# Recognition of a Methyltransferase Surface by a Helical Minibinder

The surface considered here posed a mixed chemical problem. Methionine, phenylalanine, leucine and isoleucine side chains offered a greasy area to cover, but acidic residues, a lysine and several serines lay among them. A binder therefore had to bury hydrophobic surface while matching charges and hydrogen bonds around it. The target was ribosomal RNA large subunit methyltransferase H, an enzyme that methylates ribosomal RNA. The binder was a 69-residue minibinder that met it with two helices.

Target sequence: MLLCVLQINLILVGKTTSLNIKAEMDQYMKRLSRYVSFSVHVISSTKKITDPEKQKSIESNAINKQIKKEDYVILLDERGQSFSSVDFAAYIEKLQMQSRKKVVFIIGGAFGVGTEIFQRADSIVALSKMTFSHQMVRLFFVEQLYRAYTIINQESYHHE

Starting binder sequence: QPPEAYDELEELEEEKEEFRRELAQAIKYLADNGGKLSPDEIEFLRTQMRYLMRFLARLEEALEEARAQ

Predicted complex (target, then binder):
């Protein structure tokens, strides 16, 4: 019997420029490695393009090239489904039990993602209805993913 | 100060101003919407505010150190 180990990939547009945010993300990613194969892929930010629609299109095309047909794609967008921490943990656990090989989370650039990414996404999730900078949402996501795994494994990080 | 120190100071000041704006936005959002938020949503906001306040404190230390050089 083949054992399927879930891989989680986070696709970001542009590097994380804040040293504070990067340092906190790295701490959570180190902790997260106990539970799941987690990796980050950074799409190069398009320099010198001032047209928001053209920049969005180029970034979305680059994102699309990084995902495979069989990947389960989750777009992080404020218009998506909101979860409590407990419900998000249950959602992650369900994906693991569905024998999925790879789950890909996407956080778009400053102008969001193009229609092709919305159409490709298997699910759209909002971790908060409040609008954050795309730098802070990166930290928030990694912390929430770590929290989800502590809940799944019944550890003491999360408190209701 | 050396030219690289000027660039570092500007980057630190810009990051500080960005985090100050984000903290103000979070405070305002909680004030405007607190009665409509679930306990989980309130805790998410509080967590973000704690990160921002901690980052601002670190940036103030870094700015003091950079200005002393």
């Amino acid at each position: 019997m083949l054992l399927c180990v879930l891989q989680i990939n986070l696709i970001l547009v542009g590097k994380t420029t804040s040293l504070n945010i990067k340092a906190e993300m790295d701490q959570y990613m180190k902790r997260l490695s106990r539970y799941v194969s987690f990796s980050v892929h950074v799409i190069s930010s398009t320099k010198k393009i001032t047209d928001p629609e053209k920049q969005k299109s180029i970034e979305s095309n680059a994102i699309n090239k990084q995902i495979k047909k069989e990947d389960y794609v989750i777009l992080l967008d404020e218009r998506g489904q909101s979860f409590s921490s407990v419900d998000f943990a249950a959602y992650i656990e369900k994906l693991q039990m569905q024998s999925r090989k790879k789950v890909v989370f996407i956080i778009g650039g400053a102008f969001g993602v193009g229609t092709e990414i919305f159409q490709r996404a298997d699910s759209i999730v909002a971790l908060s209805k409040m609008t954050f900078s795309h730098q802070m949402v990166r930290l928030f996501f990694v912390e929430q993913l770590y929290r989800a795994y502590t809940i799944i494994n019944q550890e003491s990080y999360h408190h209701e | 100060q050396p030219p690289e120190a000027y660039d570092e100071l500007e980057e630190l000041e810009e990051e500080k101003e960005e985090f100050r704006r984000e903290l103000a936005q979070a405070i305002k959002y909680l004030a405007d919407n607190g009665g409509k938020l679930s306990p989980d949503e309130i805790e998410f906001l509080r967590t973000q505010m704690r990160y921002l306040m901690r980052f601002l404190a670190r940036l103030e230390e870094a700015l003091e150190e950079a200005r002393a050089q």

Every structure and every verdict on binding below was computed; none was measured in an experiment.

In the starting model, binder Phe19 (helix 1) and Phe55 (helix 2) covered target Ile21, while binder Phe44, Gln48 and Leu52 (helix 2) lay against target Phe132, Met136 and Phe140. Binder Arg54 and Arg58 formed salt bridges with target Glu24. Each candidate below was built from the incumbent, the best design so far, and replaced it only if predicted to be better.

1. Tyr29→Leu/Gln48→Met/Arg58→Thr likely made the binder, relative to the incumbent, neither tighter nor looser. In helix 1, Leu29 kept Tyr29's contact with target Met130. In helix 2, Met48 still touched target Phe140 but lost Phe132, and Thr58 exchanged a salt bridge with target Glu24 for contact with Asn20. Binder Arg54 could still pair with Glu24, which may have softened the loss. The starting design stayed the incumbent.

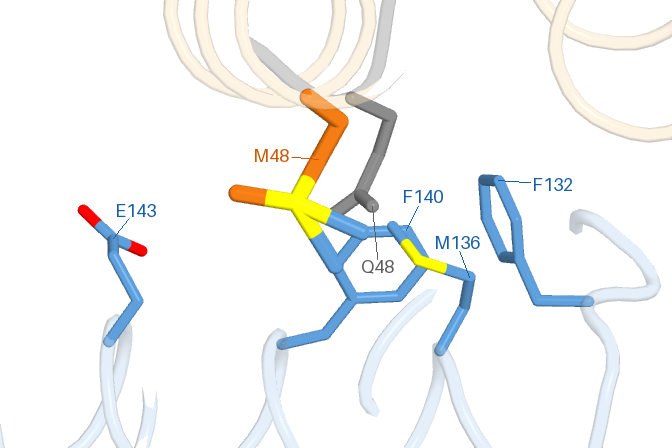
Close-up of Gln48→Met near target Phe132, Met136, Phe140 and Glu143, with the old side chain in gray, the new one in orange and the target's residues in blue. In every panel, a dashed line is a polar contact in that particular model; the text counts only contacts that most of the models share.

2. The candidate Phe44→Tyr was scored, and the predicted verdict was inconsequential. This helix 2 residue rested against target Phe140 and Gln144. Tyr44 kept both contacts and added hydrogen bonds to target Ser85 and Gln144, while binder Asp40 lost its contact with Ser84. The new polar contacts possibly did little more than repay the cost of burying a hydroxyl group. The incumbent was unchanged.

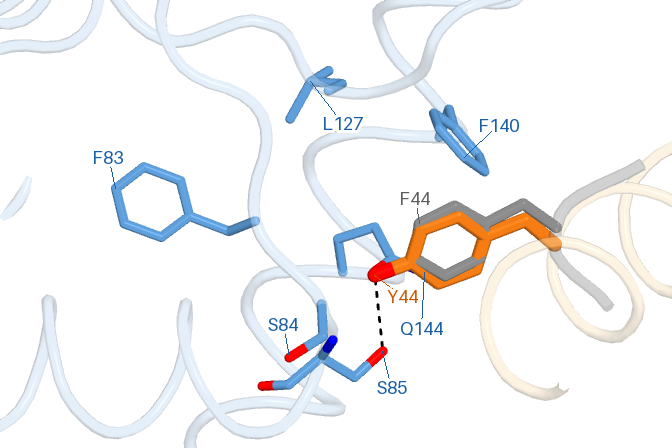
Close-up of Phe44→Tyr near target Ser84, Ser85, Phe140 and Gln144.

3. Per the model, Phe19→Leu/Leu45→Val/Arg54→Lys probably impaired recognition of the target. In helix 1, Phe19 had covered target Ile21, whereas Leu19 made no steady contact. In helix 2, Val45 stayed against target Met130 and Lys54 preserved the salt bridge with Glu24. The smaller side chain at position 19 may have left Ile21 exposed, though the three substitutions were not separated. None was kept.

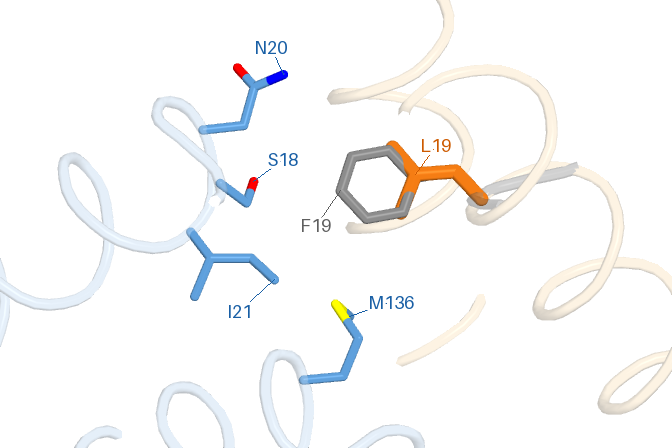
Close-up of Phe19→Leu near target Ser18, Asn20, Ile21 and Met136.

4. For the binder in complex with the target, Gln48→Ala was predicted to be a strongly affinity-enhancing change. Position 48, in helix 2, faced target Phe132 and Phe140, and Ala48 still touched both. Around it, binder Phe44 gained contact with Phe132, Phe19 with Met136, and Glu22 a hydrogen bond to the backbone of Ser133, while Leu45 lost Met130. A small side chain probably let the helix sit better against the two aromatic rings; the longer Met48 had brought no such gain in its combination. Ala48 was carried forward in a new incumbent.

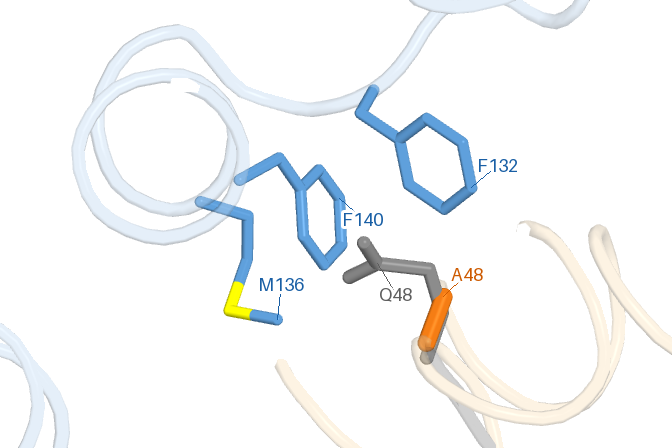
Close-up of Gln48→Ala near target Phe132, Met136 and Phe140.

5. Ala26→Val/Tyr51→Lys/Arg58→Asn likely made the binder, relative to the incumbent, a tighter binder. In helix 1, Val26 added target Phe132 to the existing contact with Met130. In helix 2, Tyr51 had touched Glu24, Tyr28 and Leu139; Lys51 instead formed salt bridges with target Glu24 and Glu143 while lying along Leu139 and Phe140. Asn58 exchanged a salt bridge with Glu24 for a hydrogen bond to Asn20. A positive charge near two acidic residues is a plausible source of the gain, but the substitutions were tested only together. All three were carried forward in a new incumbent.

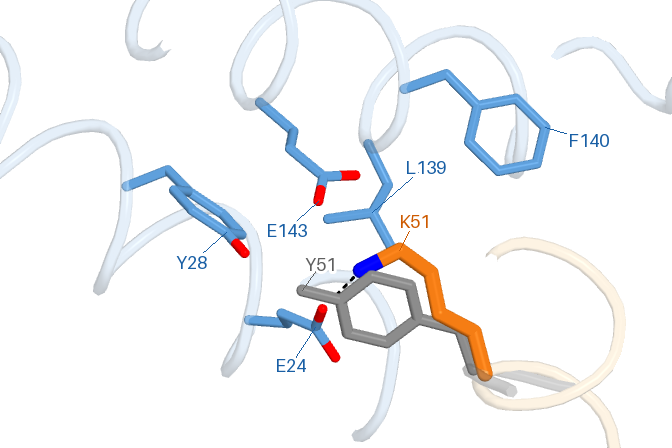
Close-up of Tyr51→Lys near target Glu24, Tyr28, Leu139, Phe140 and Glu143.

6. The candidate Gln25→Ile/Glu41→Gln/Phe55→Ile was scored, and the predicted verdict was severely detrimental. In helix 1, Ile25 settled against target Met130, where Gln25 had made only slight contact. In helix 2, Gln41 gave up a salt bridge with target Lys129, and Ile55 kept Asn20 and Ile21 but lost Met136 and Leu139. The lost charge pair and the lost aromatic bulk may both have contributed. The incumbent stood.

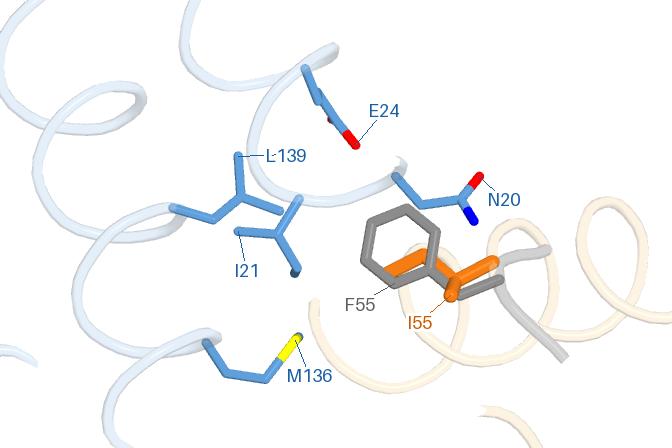
Close-up of Phe55→Ile near target Asn20, Ile21, Met136 and Leu139.

7. Per the model, Glu15→His probably left recognition of the target intact. Glu15, in helix 1, touched target Ser18 and hydrogen-bonded to it. His15 kept the touch without the hydrogen bond, and binder Asp40 gained contact with Ser84. The hydrogen bond to Ser18 was probably worth little on its own. Glu15 remained in the incumbent.

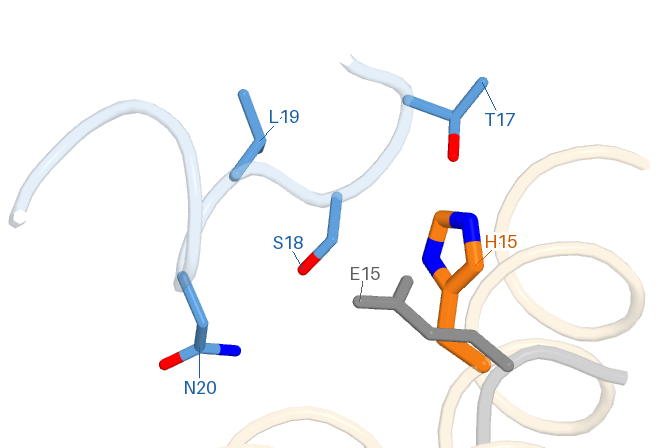
Close-up of Glu15→His near target Thr17, Ser18, Leu19 and Asn20.

8. For the binder in complex with the target, Glu22→Lys/Tyr29→Gln/Leu59→Phe was predicted to be a strongly affinity-reducing change. In helix 1, the side chain of Glu22 had hydrogen-bonded to both the side chain and the backbone of target Ser133; Lys22 bonded to the backbone of Thr131 instead. Gln29 still met Met130, and in helix 2 Phe59, like Leu59, only grazed Asn20. Binder Leu45 and Ala48 lost Phe132, and Lys51 lost its salt bridge with Glu143. The reversed charge at position 22 may have contributed, but the trio hid individual effects. The incumbent was retained.

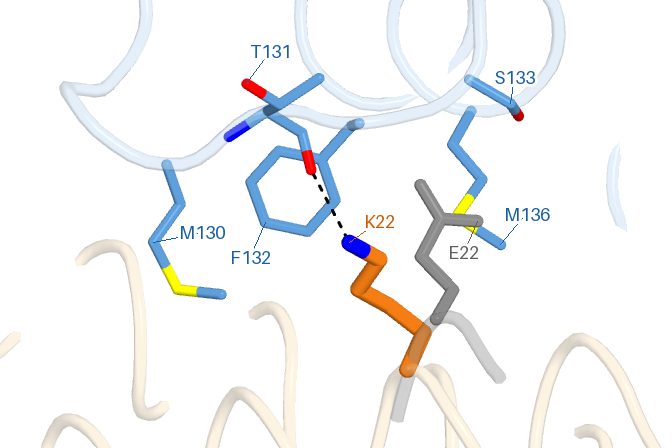
Close-up of Glu22→Lys near target Met130, Thr131, Phe132, Ser133 and Met136.

9. Glu15→Ala/Phe19→Leu/Glu22→Asp likely made the binder, relative to the incumbent, a much looser binder. All three lay in helix 1. Ala15 moved from target Ser18 to Thr17, Leu19 touched Ile21 and Met136, and Asp22 kept its hydrogen bonds to Ser133 but lost Met136. The binder's whole placement shifted, and binder Leu45 and Ala48 came away from Phe132. The smaller side chains may have permitted that shift, though no single one could be blamed. All were set aside.

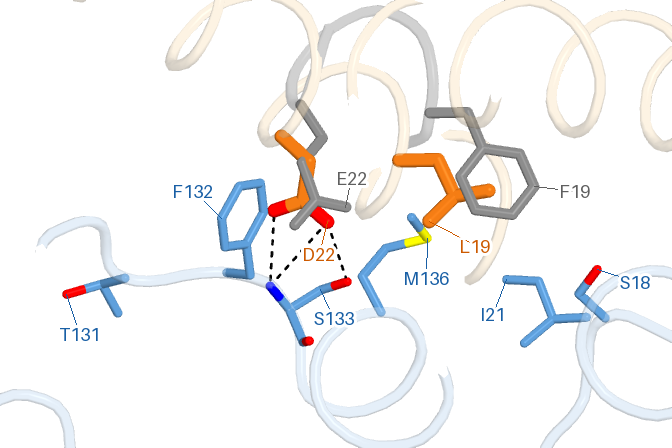
Close-up of Glu22→Asp and Phe19→Leu near target Ser18, Ile21, Phe132, Ser133 and Met136.

10. The candidate Leu52→Phe was scored, and the predicted verdict was inconsequential. Leu52, in helix 2, lay against target Met136; Phe52 reached Phe132 as well. Meanwhile, binder Glu22 lost contact with both Phe132 and Met136, and Leu45 lost Met130. The larger ring possibly gained surface only at its neighbors' expense. Leu52 stayed in the incumbent.

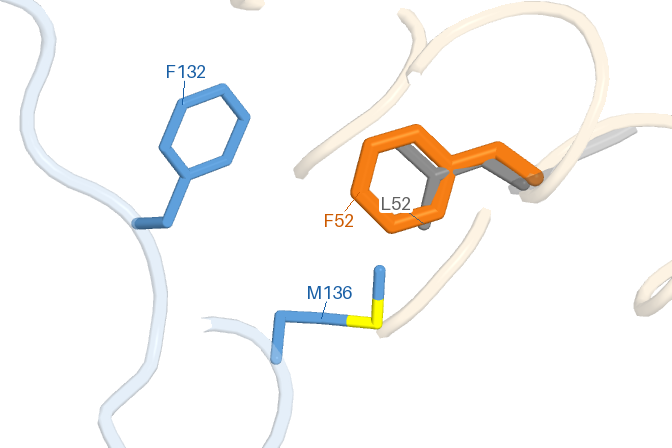
Close-up of Leu52→Phe near target Phe132 and Met136.

11. Per the model, Tyr29→Trp/Phe44→Trp/Phe55→Leu probably impaired recognition of the target, and by a large margin. In helix 1, Trp29 added target Lys129 to Met130. In helix 2, Trp44 kept all of Phe44's contacts, including Phe132 and Phe140, while Leu55 lost Ile21 and Leu139 and its backbone hydrogen-bonded to Asn20. Binder Leu45 and Ala48 also lost Phe132. Extra bulk in two places and too little in a third may have disturbed the fit, but the shares could not be told apart. The incumbent held.

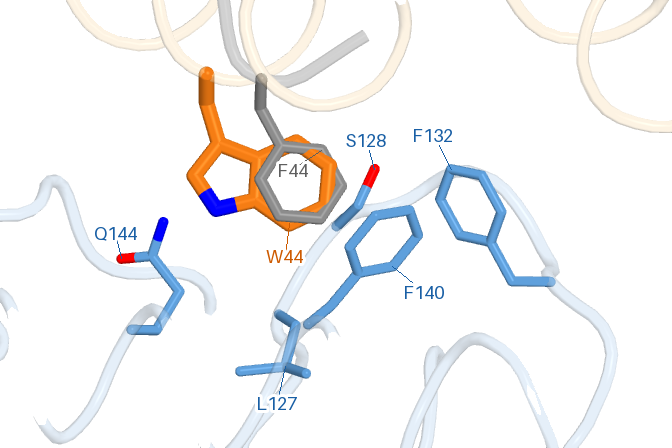
Close-up of Phe44→Trp near target Leu127, Ser128, Phe132, Phe140 and Gln144.

12. For the binder in complex with the target, Lys36→Arg was predicted to be an affinity-neutral change. Position 36, in helix 1, had no steady contact with the target before or after, and the substitution preserved its positive charge. Binder Asp40 gained contact with target Ser84, without visible benefit. With like charge and no partner, little change was to be expected. Lys36 was kept.

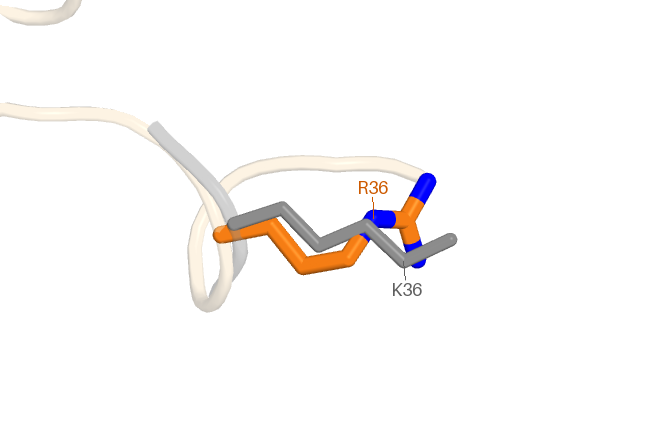
Close-up of Lys36→Arg, with no target residue close enough to be drawn.

13. Glu15→Arg/Gln25→Gly/Arg54→Ala likely made the binder, relative to the incumbent, a looser binder. In helix 1, Arg15 still touched target Ser18 but lost the hydrogen bond, and Gly25 retained only a faint contact with Met130. In helix 2, Ala54 lost the salt bridge with Glu24 and any steady contact. Binder Lys51 also lost Leu139, and Asn58 its hydrogen bond to Asn20. Removing the charge at position 54 was a reasonable suspect, not an isolated cause. The incumbent remained.

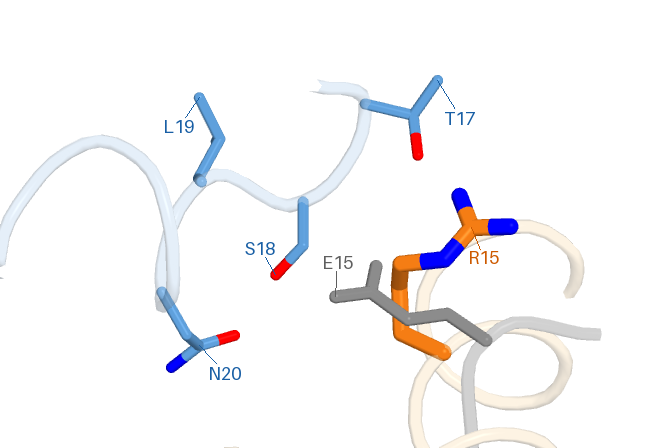
Close-up of Glu15→Arg near target Thr17, Ser18, Leu19 and Asn20.

14. The candidate Glu15→Trp/Phe19→His/Phe55→Asn was scored, and the predicted verdict was severely detrimental. In the incumbent, Glu15 and Phe19 of helix 1 met target Ser18 and Ile21, and Phe55 of helix 2 covered Asn20, Ile21, Met136 and Leu139. The variant could not be placed reliably on the target, so its new contacts could not be read. Polar side chains in place of two phenylalanines probably suited this greasy area poorly. None was adopted.

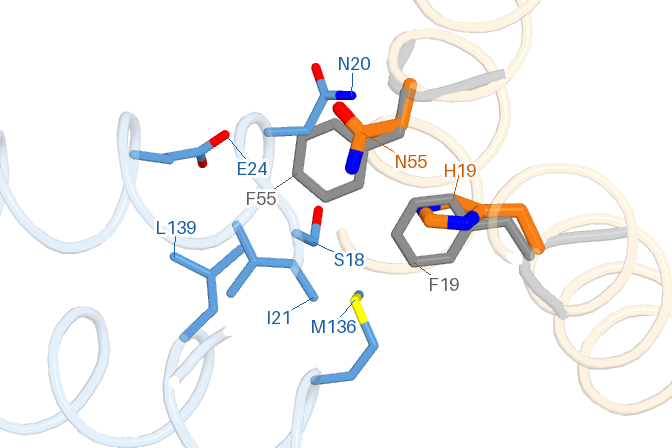
Close-up of Phe55→Asn and Phe19→His, the variant laid onto the earlier design's pose, near target Ser18, Ile21, Met136 and Leu139.

15. Per the model, Asn33→Glu probably left recognition of the target intact. Position 33, in helix 1, made no steady contact with the target with either side chain, and no other contact changed. Even the added negative charge was probably too remote to matter. Asn33 stayed.

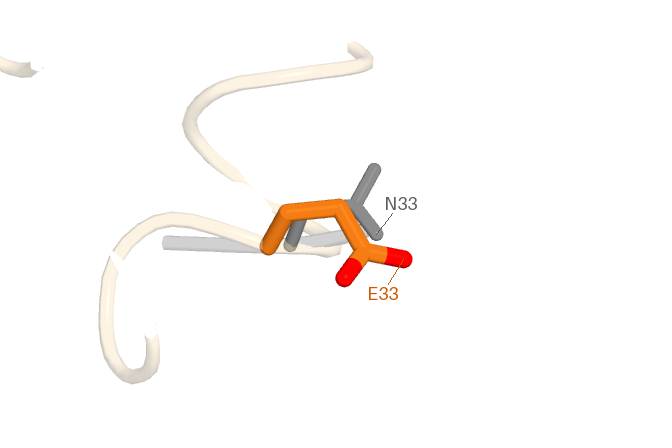
Close-up of Asn33→Glu, with no target residue close enough to be drawn.

16. For the binder in complex with the target, Glu22→Trp/Tyr29→Trp/Leu52→Lys was predicted to be a strongly affinity-reducing change. In the incumbent, Glu22 and Tyr29 of helix 1 met target Ser133 and Met130, respectively, and Leu52 of helix 2 lay against Met136. No trustworthy placement emerged for the variant, leaving its contacts unknown. A charged lysine in place of Leu52 was probably a poor match for Met136, though its share was not isolated. The incumbent was unchanged.

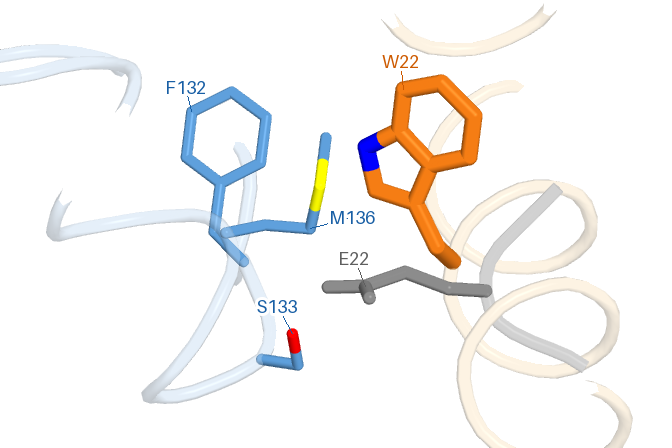
Close-up of Glu22→Trp near target Phe132, Ser133 and Met136.

17. Glu22→Lys likely made the binder, relative to the incumbent, a looser binder. Here the helix 1 substitution stood alone. Lys22 still lay against target Phe132 and Met136, but the hydrogen bonds to Ser133 gave way to one with the backbone of Thr131. Binder Asp40 gained contacts with Ser84 and Ser85, while Phe55 lost Met136. The acidic side chain probably suited Ser133 better than a basic one did. Glu22 was kept.

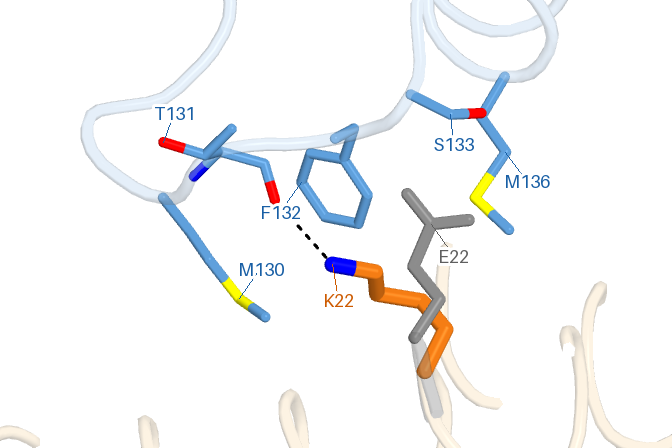
Close-up of Glu22→Lys near target Met130, Thr131, Phe132, Ser133 and Met136.

The overall best was thus the incumbent formed in the fifth trial, carrying Ala26→Val, Gln48→Ala, Tyr51→Lys and Arg58→Asn. It was predicted to bind far better than the starting design, with a confidently modelled interface.

Final binder sequence: QPPEAYDELEELEEEKEEFRRELAQVIKYLADNGGKLSPDEIEFLRTAMRKLMRFLANLEEALEEARAQ

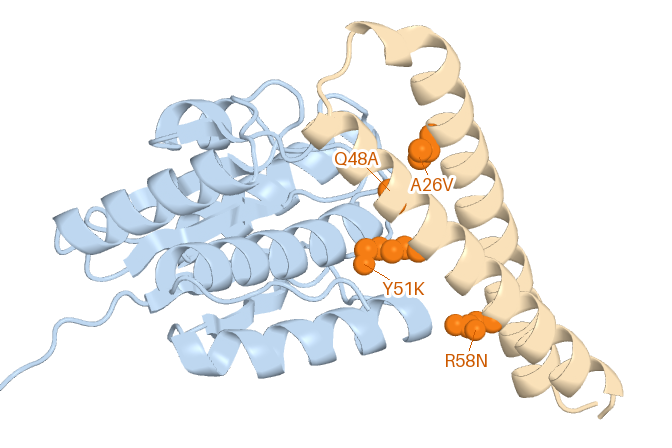
The whole final complex, with the target in pale blue, the binder in pale orange and the side chains that differ from the start as orange spheres.

## What this target wanted from a binder

The predictions favored a small side chain at binder position 48, where alanine faced target Phe132 and Phe140; this was the clearest lesson, because the substitution was tested alone. They also favored glutamate at position 22, beside Ser133, over lysine.

Other preferences were less certain, since the evidence came from combinations. Phenylalanine looked best at position 55, over Ile21, Met136 and Leu139: isoleucine, leucine and asparagine all appeared in candidates predicted to be much weaker. Phenylalanine at position 19 was similarly favored over leucine and histidine. Lysine at position 51, near Glu24 and Glu143, and valine at position 26, against Met130 and Phe132, belonged to an improved trio, as did asparagine at position 58. Arginine at position 54 and glutamate at position 41 were worth keeping for their salt bridges with Glu24 and Lys129.

Some positions were forgiving. Tyrosine replaced phenylalanine at position 44 without predicted loss in the starting design; in the later incumbent, phenylalanine did the same for leucine at position 52, and histidine for glutamate at position 15. Positions 33 and 36, away from the target, offered little leverage in the changes tried. The predictions advised against trimming or polarizing the phenylalanines over the greasy area, against reversing the charge at position 22, and against assuming that a larger side chain or an added contact would by itself improve predicted affinity.